Single swaps in a minibinder against a Vibrio parahaemolyticus AAA family ATPase

The target was an AAA family ATPase from Vibrio parahaemolyticus.

Target sequence: MIEAHREQIGGTSGGGGSGGGGSDDDDKAGSKKIILTIGCPGSGKSTWAREFIAKNPGFYNINRDDYRQSIMAHEERDEYKYTKKKEGIVTGMQFDTAKSILYGGDSVKGVIISDTNLNPERRLAWETFAKEYG

Starting binder sequence: SPERNRLTFVVYGDGMELRVGVEPAESSRPSERMIRSIVRDIADFFRRTQGVDFRVEAYLGGRLVEEVVVKAQ

Modelled complex:
Amino acid sequence: MIEAHREQIGGTSGGGGSGGGGSDDDDKAGSKKIILTIGCPGSGKSTWAREFIAKNPGFYNINRDDYRQSIMAHEERDEYKYTKKKEGIVTGMQFDTAKSILYGGDSVKGVIISDTNLNPERRLAWETFAKEYG
Amino acid sequence: SPERNRLTFVVYGDGMELRVGVEPAESSRPSERMIRSIVRDIADFFRRTQGVDFRVEAYLGGRLVEEVVVKAQ
């Protein structure tokens, strides 16, 4: 079973209301989590994710920040279309990476998707993934 | 420290270089089986969605530990 959770980082931007801060951890066998951080760039998402995995063995932090280094060198309008194509492909890579990790046995407790996740469609896609593969 | 257990998956093809990072806690070192499964799934995704040759590489702590080359169909 895979359950999706949202974690609001750095205030209310991109999400309404407080993070539930739930610690309703279900220790039942086979229960795994996908945690979506929600927050603007620079809000502390990566710091939060690193602290979480240090405290919670069996969690893996997945993010896409590494690929953006080349994008900063190509901020011209002609590069916007190319960047959108690359982002769509990287999102597919993230889904397959998460799936492989989550099916990696009982030592795996979950993943953190430490992107901004400000797009509701992407959040829904992760939540749908959790329901269908859980 | 955490850098030693950091995974980076890189795909080269169609003039693109794409990266996804995975960071476990140091006590949660990724297994070789997990790494190979991720590489296989990424390769299958690109085989199904791209009509060009591509290369998938996995780095653990900056060191290449797995790779697959997939030819266009």
């Amino acid at each position: 079973m895979i359950e999706a959770h949202r974690e609001q980082i750095g205030g209310t931007s991109g999400g309404g209301g407080s993070g539930g801060g739930g610690s309703d951890d279900d220790d039942k066998a086979g229960s795994k989590k996908i945690i979506l951080t929600i927050g603007c760039p620079g809000s502390g998402k990566s710091t939060w994710a690193r602290e979480f995995i240090a405290k919670n063995p069996g969690f893996y932090n997945i993010n896409r920040d590494d690929y953006r280094q080349s994008i900063m060198a190509h901020e011209e309008r002609d590069e916007y279309k190319y960047t959108k194509k690359k982002e769509g492909i990287v999102t597919g890579m993230q889904f397959d990476t998460a799936k492989s990790i989550l099916y990696g046995g009982d030592s795996v407790k979950g993943v953190i998707i430490s992107d901004t996740n400000l797009n509701p469609e992407r959040r829904l896609a992760w939540e749908t993934f959790a329901k269908e593969y859980g | 420290s955490p850098e030693r257990n950091r995974l980076t998956f890189v795909v080269y093809g169609d003039g693109m270089e794409l990266r996804v990072g995975v960071e476990p806690a140091e006590s949660s070192r990724p297994s070789e089986r997990m790494i190979r499964s991720i590489v296989r799934d990424i390769a299958d995704f690109f085989r199904r969605t791209q009509g060009v040759d591509f290369r998938v590489e996995a780095y653990l702590g900056g060191r290449l530990v797995e790779e697959v080359v997939v030819k266009a169909q």

All structures and all shifts in binding described here were predicted by computation, and none was checked by experiment.

The call for V11W, in the binder's first strand, was that predicted binding went sharply down from the starting design. V11 had rested against the target's M93, a small hydrophobic side chain meeting a flexible one. With tryptophan there, the binder could not be placed reliably on the target. The indole ring was probably too large for the space that valine filled. The starting design remained the current lead.

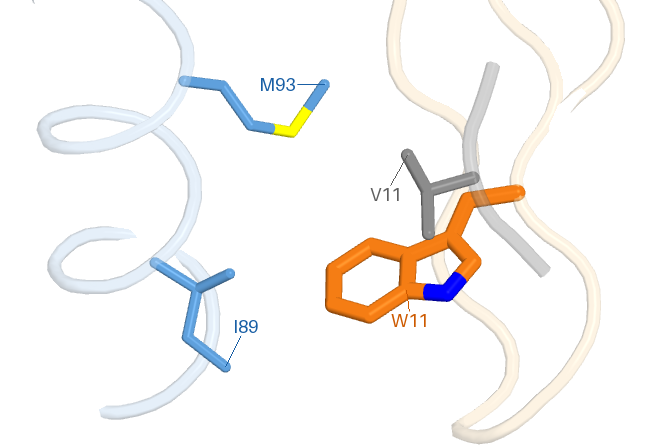
Close-up of V11W laid onto the earlier design's pose, with the old side chain in gray, the new one in orange and target residues I89 and M93 in blue. Throughout, dashed lines are the polar contacts of just the one model drawn; the discussion ignores those that don't recur across predictions.

Taken on its own, P24Y appeared to disfavor binding strongly in the prediction. P24 sat in the loop just after the binder's second strand and lay against the target's Y60. The variant gave no dependable bound structure, so its contacts could not be read. Proline both restrains a backbone and fits well against aromatic rings, and a bulky tyrosine may have given up both advantages. The swap was dropped.

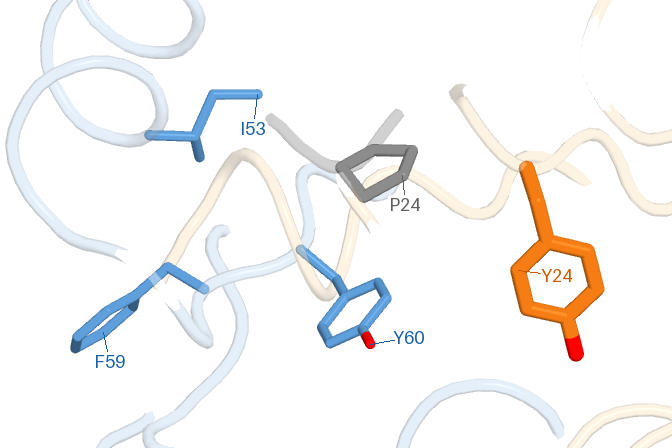
P24Y overlaid on the earlier design's pose, beside target residues I53, F59 and Y60.

Once G21L was in place, the binder was predicted to hold the target far more loosely. G21, in the second strand, had made a backbone hydrogen bond with the backbone of the target's N63, pairing strand with strand. No trustworthy pose emerged for the leucine variant. Leucine can make the same backbone bond, so the likelier trouble was its side chain crowding a spot where the chains ran close together. Glycine stayed.

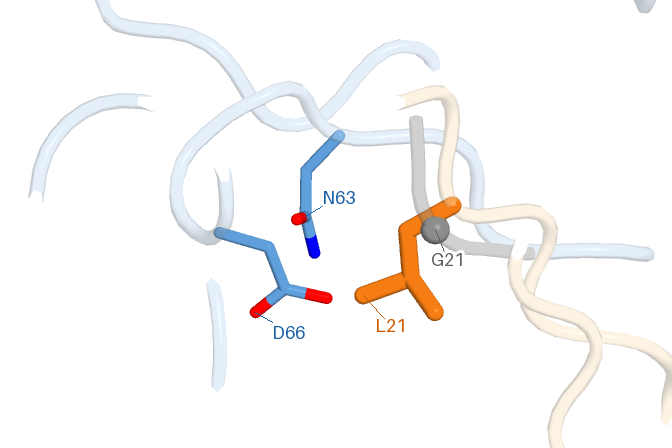
G21L set onto the earlier design's pose, with target residues N63 and D66.

For R19N, the call was a large fall in predicted binding. R19, also in the second strand, had lain along the target's D66 and Y67, whereas the variant's position on the target was left uncertain. Arginine offers a long side chain that can cover an aromatic ring, and a positive charge suited to a nearby aspartate. The short, neutral asparagine presumably supplied neither, and the current lead was unchanged.

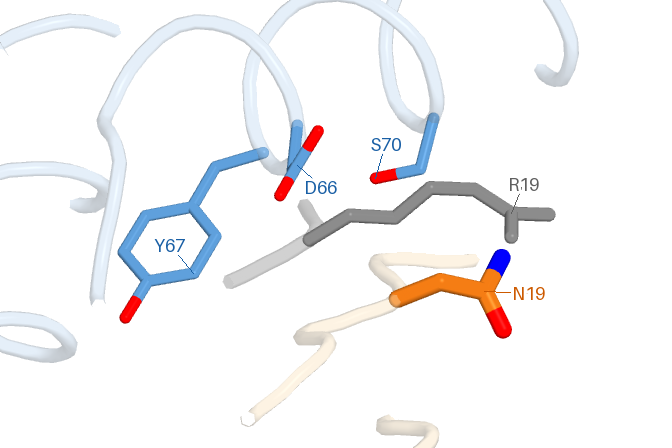
The R19N swap with target residues D66, Y67 and S70.

By itself, D14H appeared to weigh heavily against computed binding. D14, in the loop between the binder's first two strands, had formed a salt bridge with the target's K85. The histidine variant had no well-defined binding mode. Histidine carries no negative charge to pair with lysine, which made loss of the salt bridge a plausible cause. Aspartate was retained.

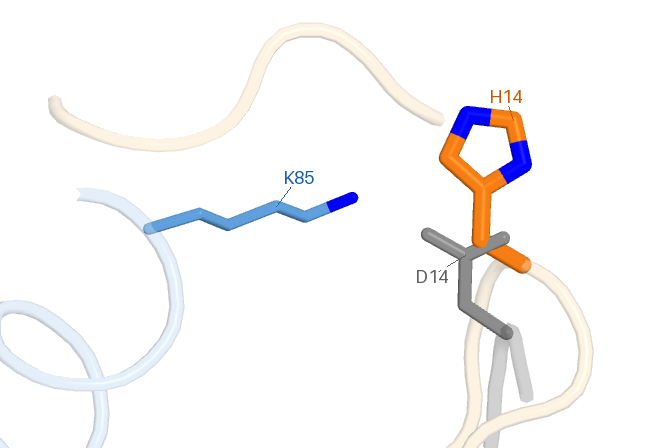
Close-up of D14H and the target's K85.

With A25I introduced, the binder was expected to bind much more weakly. A25, in the loop after the second strand, had touched I53 on a target helix. Isoleucine offered more hydrophobic surface, yet the complex could no longer be modelled with confidence. This suggested that there was room for a methyl group but not for a larger, branched side chain. The variant was set aside.

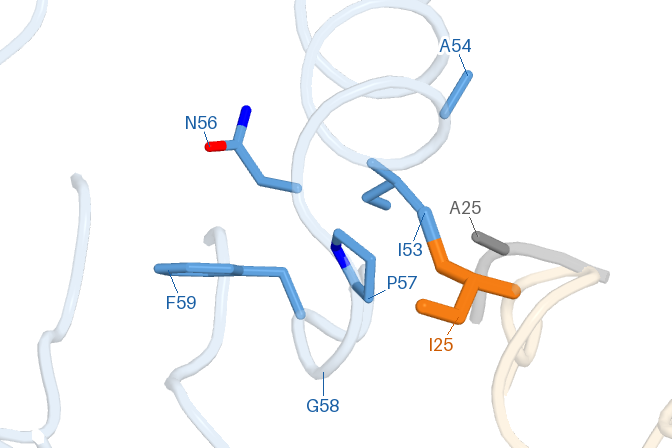
A25I among target residues I53, A54, N56, P57, G58 and F59.

The call on V22I was that modelled binding dropped steeply. From the second strand, V22 had nestled against the target's Y60 and I101. Isoleucine is only one carbon larger and just as suited to a hydrophobic site, but no reliable pose was found for it. A very snug fit around valine would account for this, although there were no new contacts to confirm it. The current lead kept V22.

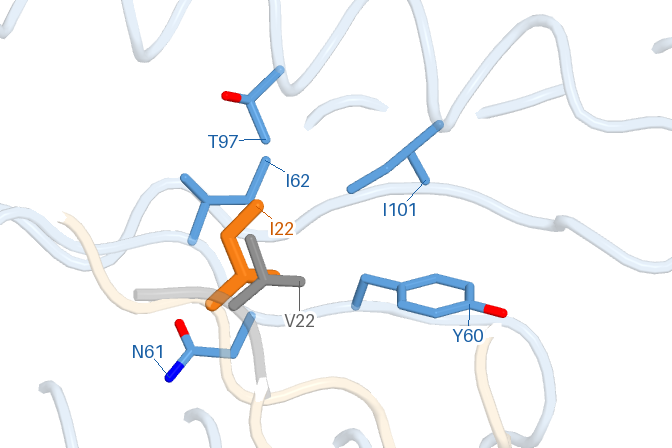
V22I laid onto the earlier design's pose, with target residues Y60, N61, I62, T97 and I101.

Taken alone, D41S appeared to favor binding in the prediction. D41, on the binder's first helix, had pressed against the target's D96 and hydrogen bonded to its S100. Serine stayed in contact with D96 and made its hydrogen bond to that residue instead. The likely benefit was that two negative charges no longer sat side by side, with a small neutral hydrogen bond donor now facing the target's carboxylate. The D41S variant became the current lead.

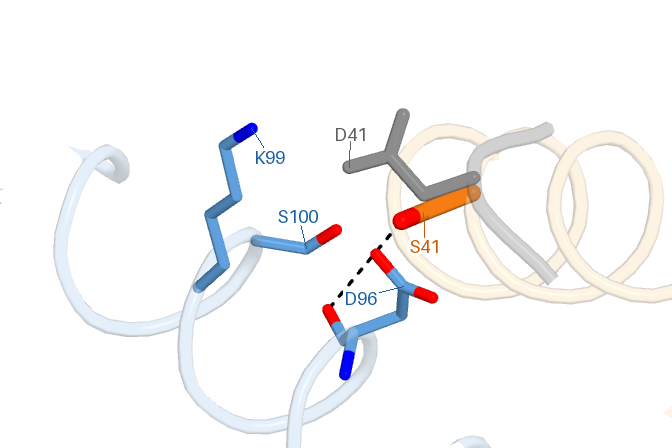
The D41S swap next to target residues D96, K99 and S100.

Once S28V was added to that lead, the binder was predicted to bind the target more tightly. S28, in the loop leading toward the first helix, had only grazed the target's Y60. Valine brushed both Y60 and the target's P57. A little more nonpolar surface near these rings may have helped, but such faint contacts did not fully explain the gain. The swap was carried forward, making D41S+S28V the current lead.

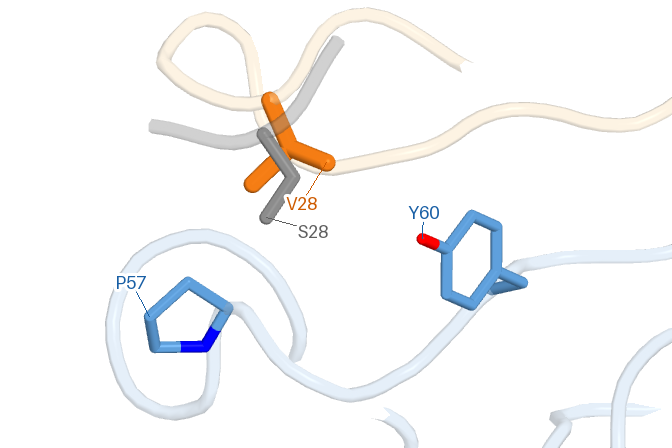
Close-up of S28V with target residues P57 and Y60.

For G21Y, the call was that predicted binding fell far below that of the current lead. The binder's glycine had still been paired with the backbone of the target's N63, and with tyrosine no convincing complex was obtained. As with leucine, a large side chain at this position probably kept the two strands from closing up. The swap was not kept.

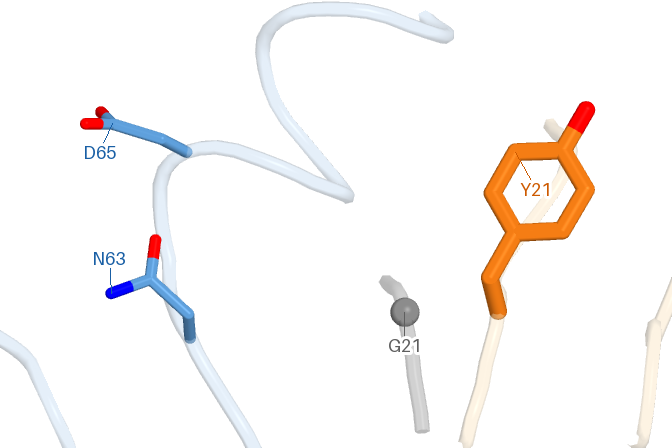
G21Y shown with target residues N63 and D65.

On its own, M16F appeared to disfavor modelled binding. M16, at the start of the second strand, had reached both K86 and I89 on a target helix, while phenylalanine met only K86. Elsewhere, the binder's E23 gained a salt bridge to the target's R50, and the binder's R48 lost one to the target's D96. The rigid ring seemed less able than a flexible methionine to follow the helix surface, though the shifted salt bridges may also have counted. The current lead stayed D41S+S28V.

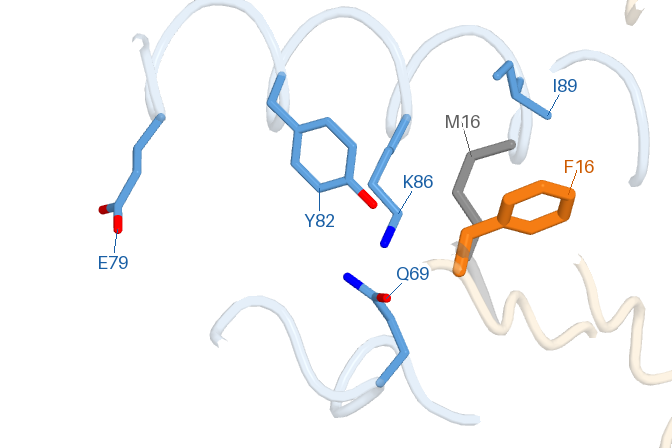
M16F with target residues Q69, E79, Y82, K86 and I89.

With F46L in place, the binder was computed to grip the target more tightly. F46, on the first helix, had leaned on the target's I89 and M93, whereas leucine made only glancing contact with I89. The binder's M34 gained contact with the target's I101, and the binder's Q50 with I89. Meanwhile the binder's L18 lost contact with M93, and its R48 lost the salt bridge to the target's D96.

The thinner contact at position 46 did not itself explain the improvement. Possibly the smaller side chain let the helix settle differently along the target. Because the R48 salt bridge disappeared both here and with M16F, its loss was a poor guide to the outcome. D41S+S28V+F46L became the current lead.

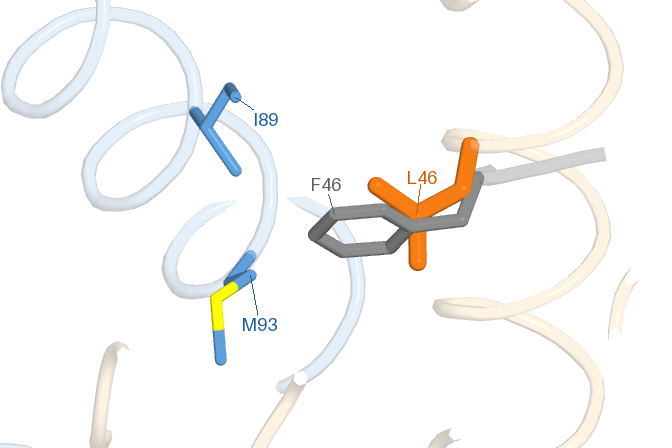
Close-up of F46L beside target residues I89 and M93.

The call for V11E was a steep drop in predicted binding. The binder's V11 had kept its contact with the target's M93 in the current lead, but the glutamate variant could not be positioned with any certainty. Burying a charge against methionine was probably costly. Together with V11W, this suggested that the position needed a side chain both compact and nonpolar, and valine stayed.

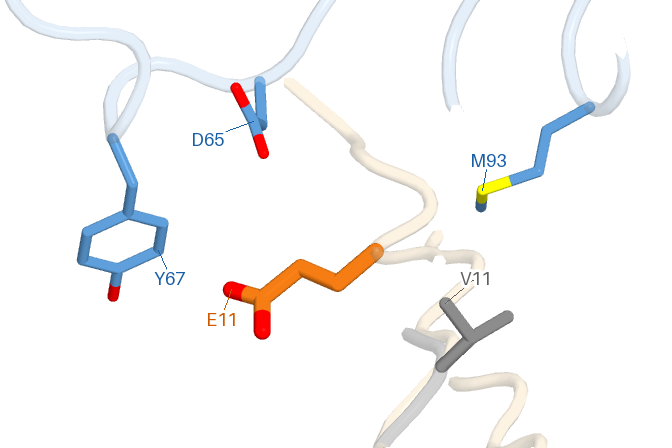
V11E overlaid on the earlier design's pose, with target residues D65, Y67 and M93.

Taken on its own, G21T appeared to be about neutral for predicted binding. Threonine preserved the backbone pairing with the target's N63, though a further hydrogen bond from the glycine backbone to that residue was gone. The binder's R19 lost its backbone pairing and packing with the target's D65, and the binder's L18 no longer met the target's V90. In return, the backbone of the binder's D14 gained a hydrogen bond to the target's Y82.

Glycine was therefore not strictly required, at least in this lead. The position seemed to accept a small side chain with some local adjustment, where the larger leucine and tyrosine had not been tolerated. With no clear gain, the current lead kept G21.

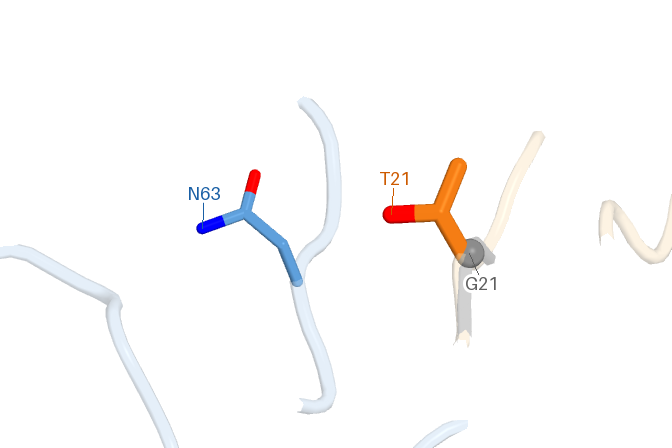
The G21T swap and the target's N63.

Once V22D was made, the binder was expected to bind far more loosely. The binder's V22 had been tucked against the target's Y60 and I101, and the aspartate variant yielded no credible pose. Aspartate is close to valine in size, so the probable penalty came from placing a charge in a hydrophobic site, perhaps along with its poor fit to strands. With V22I, this pointed to a site selective for both shape and chemistry. The swap was discarded.

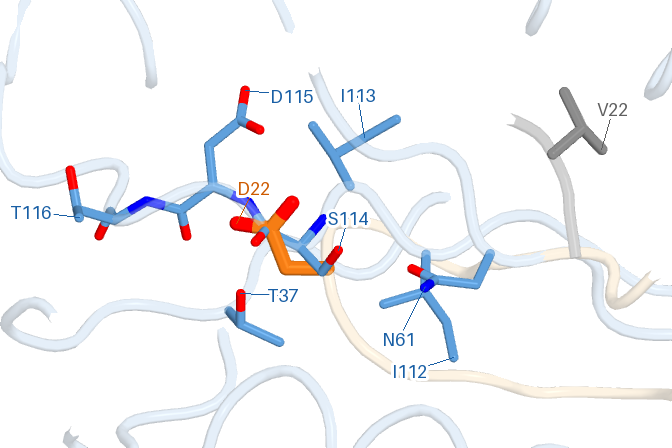
Close-up of V22D with target residues T37, N61 and I112 through T116.

For L18D, the call was that computed binding stayed about flat. L18, in the second strand, had lain against the target's K86, I89 and V90. Aspartate kept those neighbors and added a salt bridge to K86. The backbone of the binder's E17 also gained a hydrogen bond to K86, and the binder's F54 came into contact with I89. These additions may have offset the loss of hydrophobic surface, with the lysine giving the new charge a partner. The current lead retained leucine.

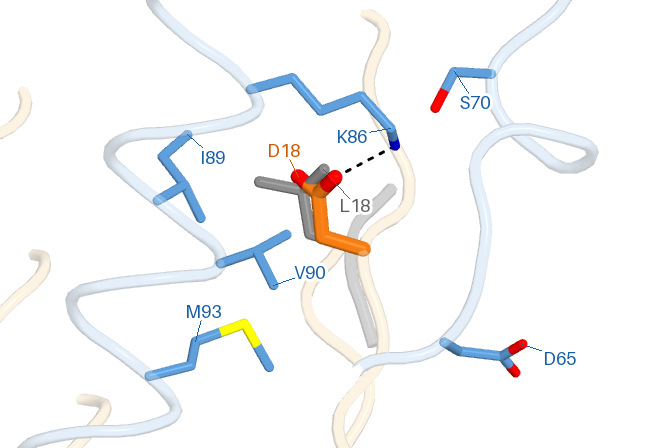
L18D among target residues D65, S70, K86, I89, V90 and M93.

By itself, V28N appeared to leave predicted binding much as it was. In the current lead, the binder's V28 rested on the target's P57. Asparagine instead hydrogen bonded to the backbone of P57 and to the target's Y60. Polar bonds and nonpolar contact seemed to serve about equally in this loop, and the original serine may have been too small to provide much of either. Valine was kept.

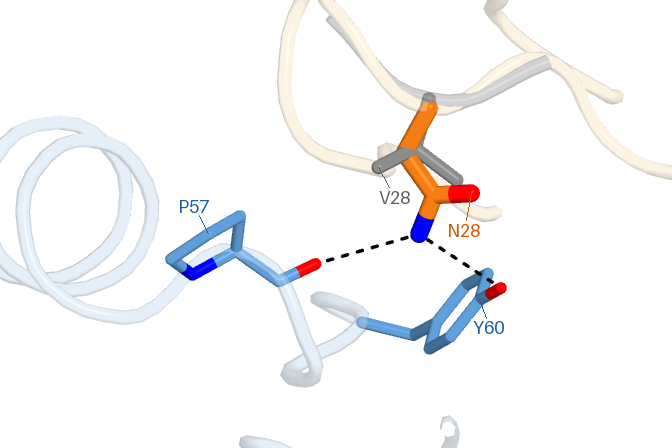
V28N shown with target residues P57 and Y60.

The best design overall was D41S+S28V+F46L. It was predicted to bind far better than the starting design, and its interface was modelled with confidence.

Final binder sequence: SPERNRLTFVVYGDGMELRVGVEPAESVRPSERMIRSIVRSIADFLRRTQGVDFRVEAYLGGRLVEEVVVKAQ

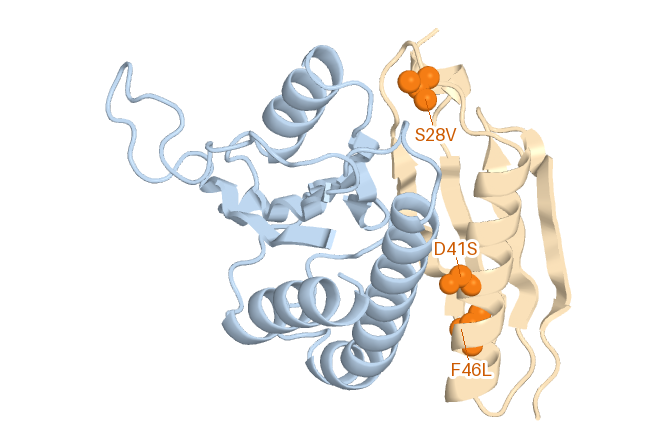
The whole final complex, with the target in pale blue, the binder in pale orange and the side chains that differ from the start as orange spheres.

The predictions favored a binder whose second strand paired with the target's backbone, through binder R19, G21 and E23 opposite target D65, N63 and N61. Hydrophobic contacts ran alongside, with binder V11 and V20 on target M93, binder V22 and M34 on target Y60 and I101, and binder I38, I42 and F45 along the target helix from I89 to I101. On the binder, the preferred side chains were compact valines at 11 and 22, glycine or a small residue such as threonine at 21, proline at 24 and alanine at 25. A flexible methionine was favored at 16, a long arginine at 19, and an acid at 14 to meet the target's K85.

The predictions also preferred a neutral serine at binder position 41, facing the target's D96, and leucine over phenylalanine at 46. Binder position 28 took either valine or asparagine near the target's P57, and position 18 took either leucine or an aspartate paired with the target's K86. They argued against extra bulk at binder positions 11, 22, 24 and 25, large side chains at 21, a rigid ring at 16, and negative charge at 11, 22 or 41.